The target was the delta subunit of ATP synthase from Gemmatimonas aurantiaca, or possibly one domain of it. The site lay on its helices, where a patch of aliphatic and aromatic side chains was bordered by polar and charged ones, several of them basic.

Target sequence: MAAGVQGESVARNYAEALLVLARKADDAEGWGALLRQVADAINNDVNLSRFLESPRIAAEQKSVVLSKALGDKVPHLFLRFLQQLVKNRRQMLIPAIATEYETLRDAASGIVHARVTVARETGDEEAKMIAERLSKATGKTVVPHFAVDPSILGGVVVRVGDTVMDGSLRRKLGMLRRRMGGTRA

The starting design was a 69-residue minibinder: SIVRDLRRLARRYKRGGPEFKRALRDLLIRYFGDGDDRDDAILLYLSVLDDFENMTFEEVIRKYFPDED

In silico complex, binder last:
């Protein structure tokens, strides 16, 4: 019998806790934006990434640098959260934590993100129509993220959430696309 | 006591599962999260949860709650 090798998602644990703190501050949107900015800095600044990752630099030094860089610009509790990540040696998870946080925040607000792959670029009106149809079909506010993949055999591929494919949603959109693009009565 | 309640959690729920995590968080908030201390209790919860990944129950108790029997 194979034992499970995947541990629990540590990033999700931190995102859940941050959302609790951010909702207490009544600023779940703002704290998410702050976290995303830190995540982007880590991904885009190799010196910062190497500094934070280095096992030769004490966690206290990493915390002092974060305090100096961010102390006046972010809520104190947000800074404490980042410093706790450093103390726990989880600071390199910040990009993953930001992604989990955004998903949790949007789910609590009735917002879902859909990845919509199309064979060719959609215009603004077409994009609005797809978003309205997805929102009507799901009963939620859908934020579509369009990508172009000319290699699909036509039609539209819709992915809602990270791991769930809604077959009825895909079928409805597929049927609509066929009727719009190829059906002549 | 908190140690007794923690032992009950550890016996009742699979360590690392969603029920264990929620119960641990709620317990730490209940014991330490009165008033302005709630934020500190949430930060404590993250540290305790991480250490449960790498330590025995008794090691965690010794680290965070010495003399709490």
């Amino acid at each position: 019998m194979a034992a499970g090798v995947q541990g629990e998602s540590v990033a999700r644990n931190y995102a859940e806790a941050l959302l609790v703190l951010a909702r207490k501050a009544d600023d779940a949107e703002g704290w998410g934006a702050l976290l995303r900015q830190v995540a982007d800095a880590i991904n885009n600044d190799v010196n910062l990434s190497r500094f934070l990752e280095s096992p030769r630099i004490a966690a206290e030094q990493k915390s002092v640098v974060l305090s100096k860089a961010l102390g006046d610009k972010v809520p104190h509790l947000f800074l404490r959260f980042l410093q706790q990540l450093v103390k726990n040696r989880r600071q390199m998870l910040i990009p993953a934590i930001a992604t989990e946080y955004e998903t949790l925040r949007d789910a609590a607000s009735g917002i879902v993100h859909a990845r919509v792959t199309v064979a060719r670029e959609t215009g603004d009106e077409e994009a609005k129509m797809i978003a309205e149809r997805l929102s009507k079909a799901t009963g939620k506010t859908v934020v579509p993220h369009f990508a172009v993949d000319p290699s699909i055999l036509g039609g539209v591929v819709v992915r809602v959430g990270d791991t769930v494919m809604d077959g009825s949603l895909r079928r409805k959109l597929g049927m609509l696309r066929r009727r719009m693009g190829g059906t002549r009565a | 006591s908190i140690v007794r309640d923690l032992r009950r959690l550890a016996r009742r729920y699979k360590r690392g599962g969603p029920e264990f995590k929620r119960a641990l968080r709620d317990l730490l908030i209940r014991y330490f999260g009165d008033g302005d201390d709630r934020d500190d209790a949430i930060l404590l919860y993250l540290s305790v949860l991480d250490d449960f990944e790498n330590m025995t129950f008794e090691e965690v108790i010794r680290k965070y709650f010495p003399d709490e029997d």

All structures and outcomes described here were computed, and none was measured experimentally.

The binder initially met the target mainly through its third helix. Its Ile42 rested on target Leu21, Leu43 on Arg80 and Gln84, Leu46 on Tyr14, Ala17 and Phe81, and Leu49 on Asn13. Around them, binder Asp39, Asp40 and Asp50 formed salt bridges with target Lys24, Arg80 and Arg90, respectively. Each variant was built on the best design up to that point, the working design, and compared with it.

When p.Arg38Glu, p.Leu43Phe and p.Glu53Gln were applied together in helix 3, predicted binding went up. Binder Phe43 kept the leucine's contacts with target Arg80 and Gln84 and also reached Leu21 and Phe81, suggesting that the ring filled the hydrophobic patch better. The other two positions had lacked stable partners; now Glu38 paired with target Lys24, and Gln53 lay against target Val10. No single substitution could be credited, and all three entered the working design.

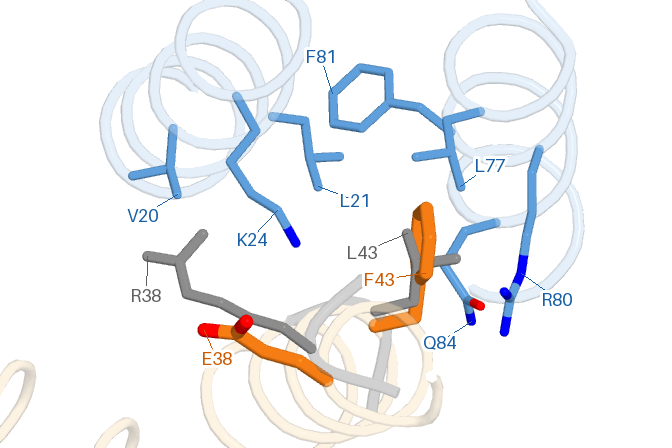
Binder p.Leu43Phe and p.Arg38Glu near target Leu21, Lys24, Arg80, Phe81 and Gln84, with old side chains in gray, new ones in orange and target residues in blue. Each close-up shows one of several predicted models, with close polar atoms joined by dashes; the text counts only contacts that most of the models share.

Checked in silico, p.Lys21Ser in helix 2 with p.Asp50Leu in helix 3 looked like a downgrade. Binder Ser21 still hydrogen-bonded to target Asn13 but lost the lysine's salt bridge to Glu16. Binder Asp50 had nestled against target Tyr14 and Arg90, with a hydrogen bond to one and a salt bridge to the other, whereas Leu50 touched only Asn88. New contacts elsewhere, including binder Arg25 taking over target Glu16, apparently did not compensate. Either substitution could have been responsible, and neither was kept.

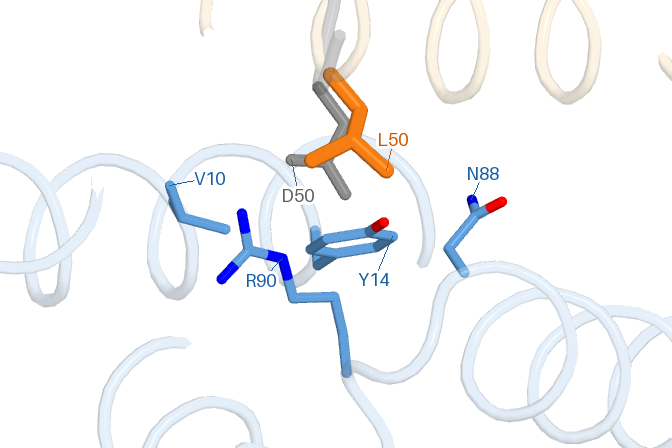
Binder p.Asp50Leu with target Val10, Tyr14, Asn88 and Arg90.

The predicted effect of p.Asp50Glu on binding was about neutral. The longer acid preserved the interactions with target Tyr14 and Arg90 and also touched Asn88, so this spot seemed to tolerate an extra methylene if the carboxylate remained. Elsewhere, some contacts formed while the salt bridges of binder Lys21 and Glu38 dropped out. The working design retained Asp50.

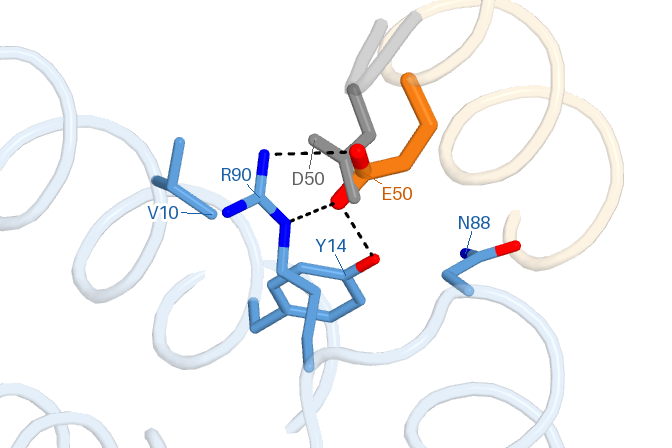
Binder p.Asp50Glu with target Val10, Tyr14, Asn88 and Arg90.

With p.Asp50Phe in the binder, computed binding went down. The ring settled against target Asn88 and Arg89, leaving Tyr14 and Arg90 without their acidic partner, and binder Lys21 lost its polar contacts as well. Added nonpolar surface was probably a poor exchange for a hydrogen bond and a charge pair, and the variant was set aside.

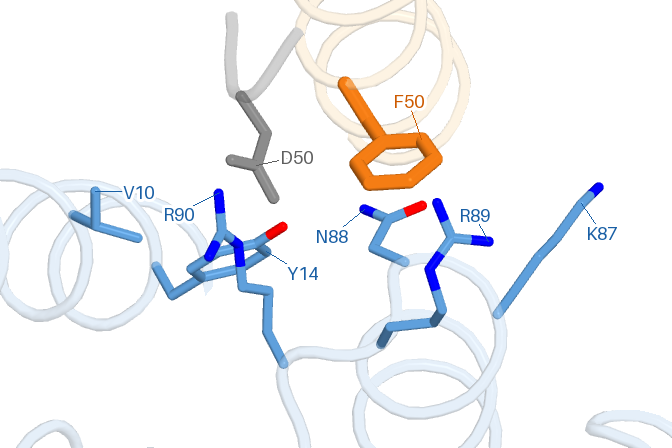
Binder p.Asp50Phe among target Tyr14, Asn88, Arg89 and Arg90.

In the model, the helix 3 pair p.Leu46Trp and p.Asn54Trp looked like a large downgrade. Binder Leu46 had fitted among target Tyr14, Ala17 and Phe81, while Asn54 had made no lasting contact. The variant could not be placed reliably on the target, so there were no new contacts to interpret. An indole may have been too bulky for the leucine's space, although the two substitutions were never separated. Both were discarded.

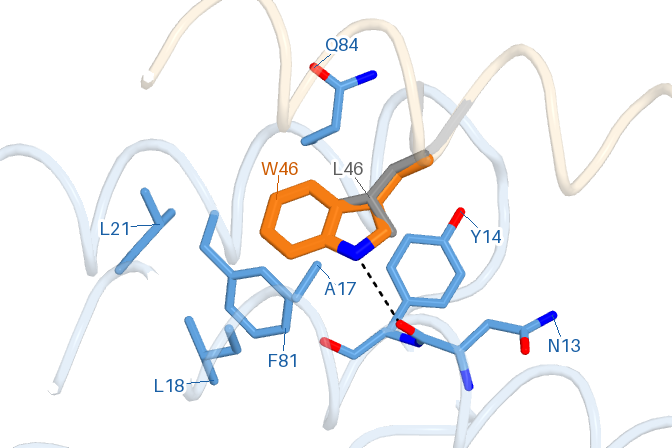
Binder p.Leu46Trp with target Tyr14, Ala17, Leu18, Leu21 and Phe81.

The computed effect of p.Asp40Glu, early in helix 3, was positive. Both acids formed a salt bridge with target Arg80, so the contacts alone did not explain the gain. Glutamate's greater reach may have allowed the same pair a more comfortable geometry. Glu40 joined the working design.

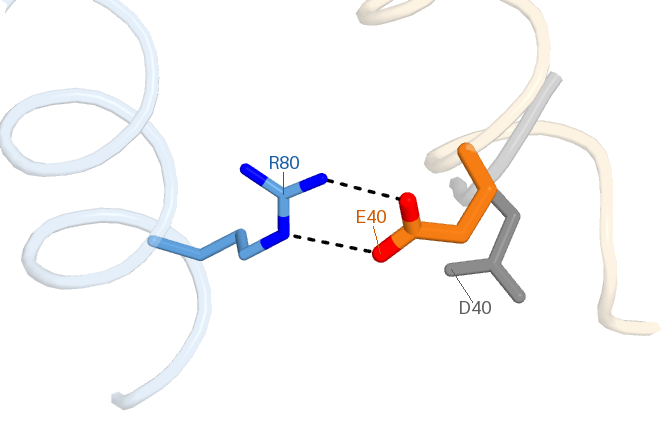
Binder p.Asp40Glu beside target Arg80.

When p.Asp50Tyr was introduced, predicted binding fell. The tyrosine touched target Asn88 but reproduced none of the aspartate's interactions with Tyr14 and Arg90. The binder also shifted on the target, and its Lys21 and Glu38 lost their salt bridges. A neutral hydroxyl on a large ring seemed unable to stand in for the carboxylate, and Asp50 stayed.

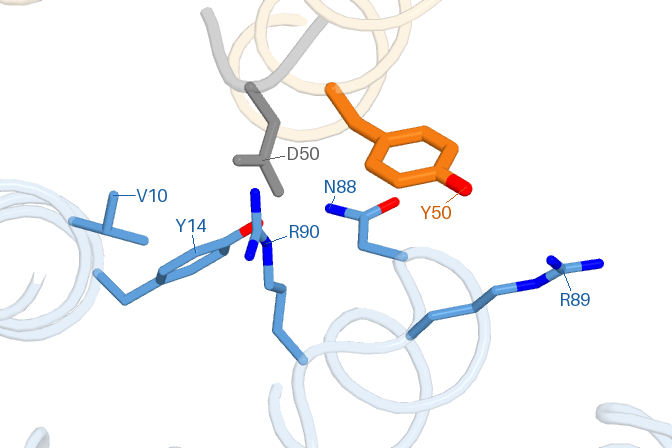
Binder p.Asp50Tyr with target Tyr14, Asn88, Arg89 and Arg90.

Assessed computationally, p.Lys14Arg in a loop with p.Asp51Ser in helix 3 looked like an upgrade. Neither position held a persistent contact with the target before or after. The one gain was that binder Gln53 returned to target Val10, a contact that had lapsed in the working design. An indirect effect on helix conformation or charge balance was possible, but the cause remained unclear. Both substitutions were carried forward.

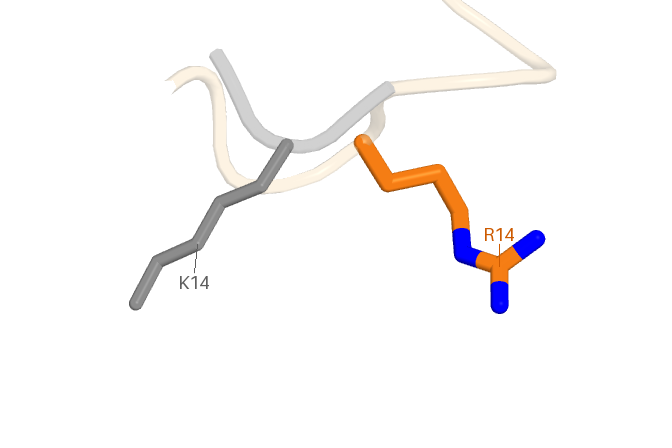
Binder p.Lys14Arg, with the old binder overlaid on the new pose and no target residue near enough to draw.

The modelled effect of the reversion p.Glu40Asp was negative. The salt bridge to target Arg80 survived, but binder Ser47 lost a hydrogen bond to target Asn88, and binder Lys21 came close to the like charge of target Arg12. Perhaps the shorter acid held Arg80 at some cost to the fit elsewhere. Glutamate had now been preferred in two backgrounds, and it remained.

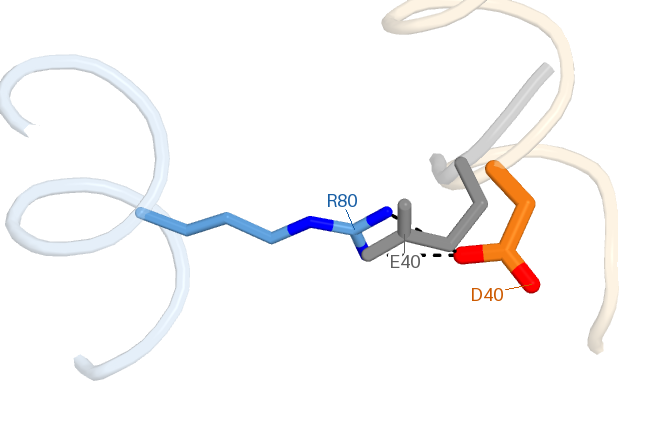
Binder p.Glu40Asp beside target Arg80.

With p.Arg15Val in a loop and p.Glu38Ala in helix 3, binding was predicted to go down. Binder position 15 had no regular partner in either form, while Ala38 only grazed target Lys24, where the glutamate had made a salt bridge. Binder Lys21 also lost target Glu16, and binder Asp50 sat less snugly against target Tyr14 and Arg90. Removing the acid was a plausible cause, though the loop substitution could have contributed. The working design was unchanged.

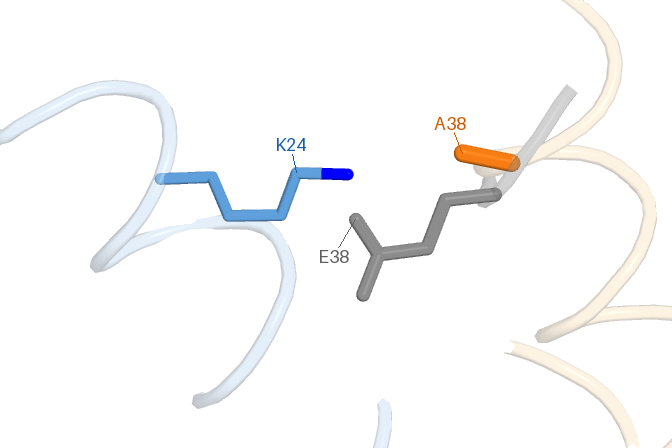
Binder p.Glu38Ala beside target Lys24.

Checked in silico, p.Ile42Leu in helix 3 looked like a slight upgrade. The isoleucine had touched only target Leu21, whereas the leucine spread across Ala17, Val20 and Leu21. Moving the branch point away from the backbone probably suited this nonpolar surface. Binder Leu46 lost contact with target Phe81, which may have limited the gain. Leu42 was adopted.

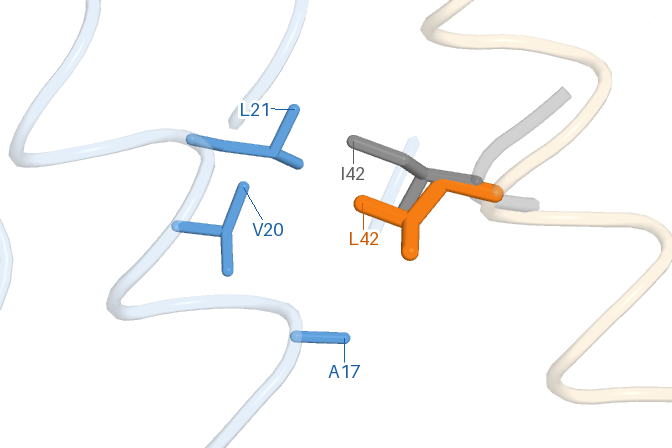
Binder p.Ile42Leu with target Ala17, Val20 and Leu21.

The predicted effect of p.Phe43Asp was strongly negative. The aspartate formed a salt bridge with target Arg80 and still touched Gln84, but the ring's contacts with Leu21 and Phe81 vanished. The binder moved, bringing its Ile29 onto target Val20 and Lys24 and its Phe32 onto Leu21. A new charge pair apparently could not repay the loss of hydrophobic packing at the centre of the site, and Phe43 was retained.

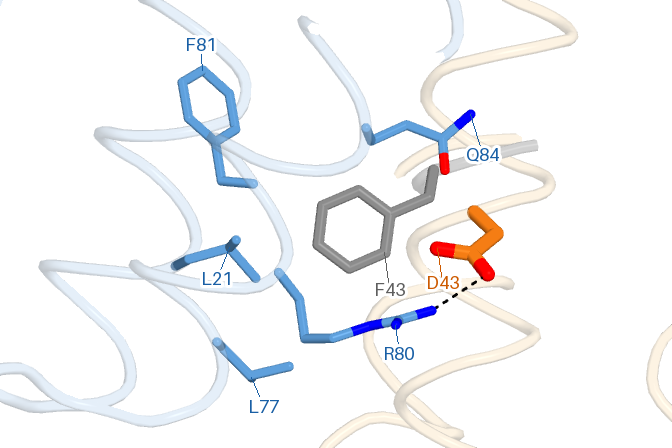
Binder p.Phe43Asp among target Leu21, Leu77, Arg80, Phe81 and Gln84.

When p.Leu42Trp was applied, modelled binding decreased. The indole covered target Ala17 and Val20 but no longer met Leu21. Binder Phe43 and Leu46 gained target Leu77 and Phe81, respectively, while binder Asp39 lost Leu21 and Gln53 lost Val10. The extra bulk seemed to redistribute the packing without improving it, so Leu42 stayed.

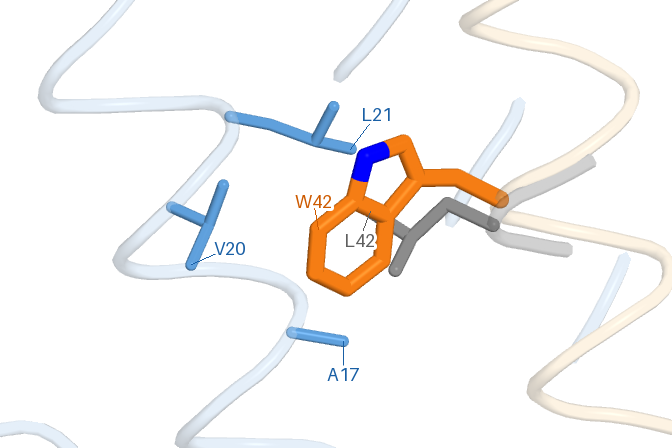
Binder p.Leu42Trp with target Ala17, Val20 and Leu21.

In the calculation, p.Asp36Met, in the loop before helix 3, looked like a downgrade. Neither side chain engaged the target consistently, and the only contact lost was the packing of binder Asp50 against target Arg90. That left the result largely unexplained, although aspartate may have suited an exposed loop better. The substitution was not kept.

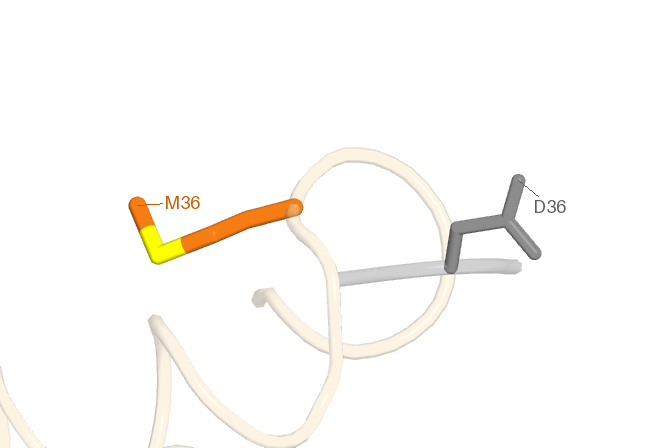
Binder p.Asp36Met, with the old binder overlaid on the new pose and no target residue near enough to draw.

The best design overall was the one produced by p.Ile42Leu, which also carried p.Lys14Arg, p.Arg38Glu, p.Asp40Glu, p.Leu43Phe, p.Asp51Ser and p.Glu53Gln. It was predicted to be far better than the starting design, with moderate confidence in its modelled interface.

Final sequence: SIVRDLRRLARRYRRGGPEFKRALRDLLIRYFGDGDDEDEALFLYLSVLDSFQNMTFEEVIRKYFPDED

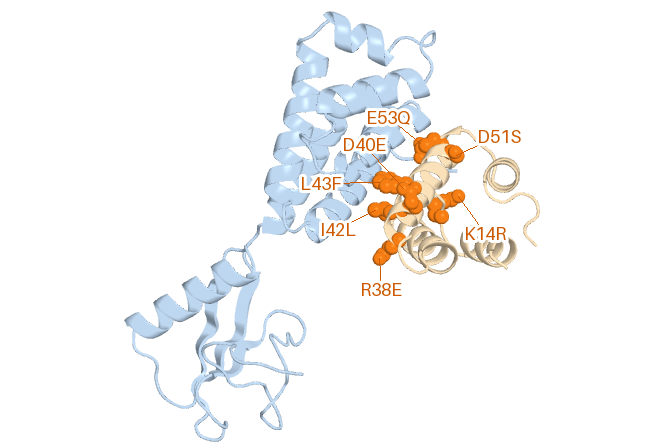
The whole final complex, with the target in pale blue, the binder in pale orange and side chains that differ from the start as orange spheres.

Against this target, the predictions favored a helix with a fitted hydrophobic centre and acidic flanks. The centre was binder Leu42 on target Ala17, Val20 and Leu21, Phe43 reaching Leu21 and Phe81, and Leu46 on Tyr14 and Ala17. On the flanks, they preferred glutamate at binder position 40 for target Arg80, and either acid at 50 for Tyr14 and Arg90. Binder Asp39 paired with target Lys24; Glu38 may have helped, but its bridge came and went and was absent from the final interface. Binder Lys21, Ser47, Leu49 and Gln53 completed the contact surface, though none was tested alone. The predictions disfavored aspartate at 43, tryptophan at 42, methionine at 36, and nonpolar or aromatic replacements for the acid at 50, as well as tryptophans at 46 and 54 together.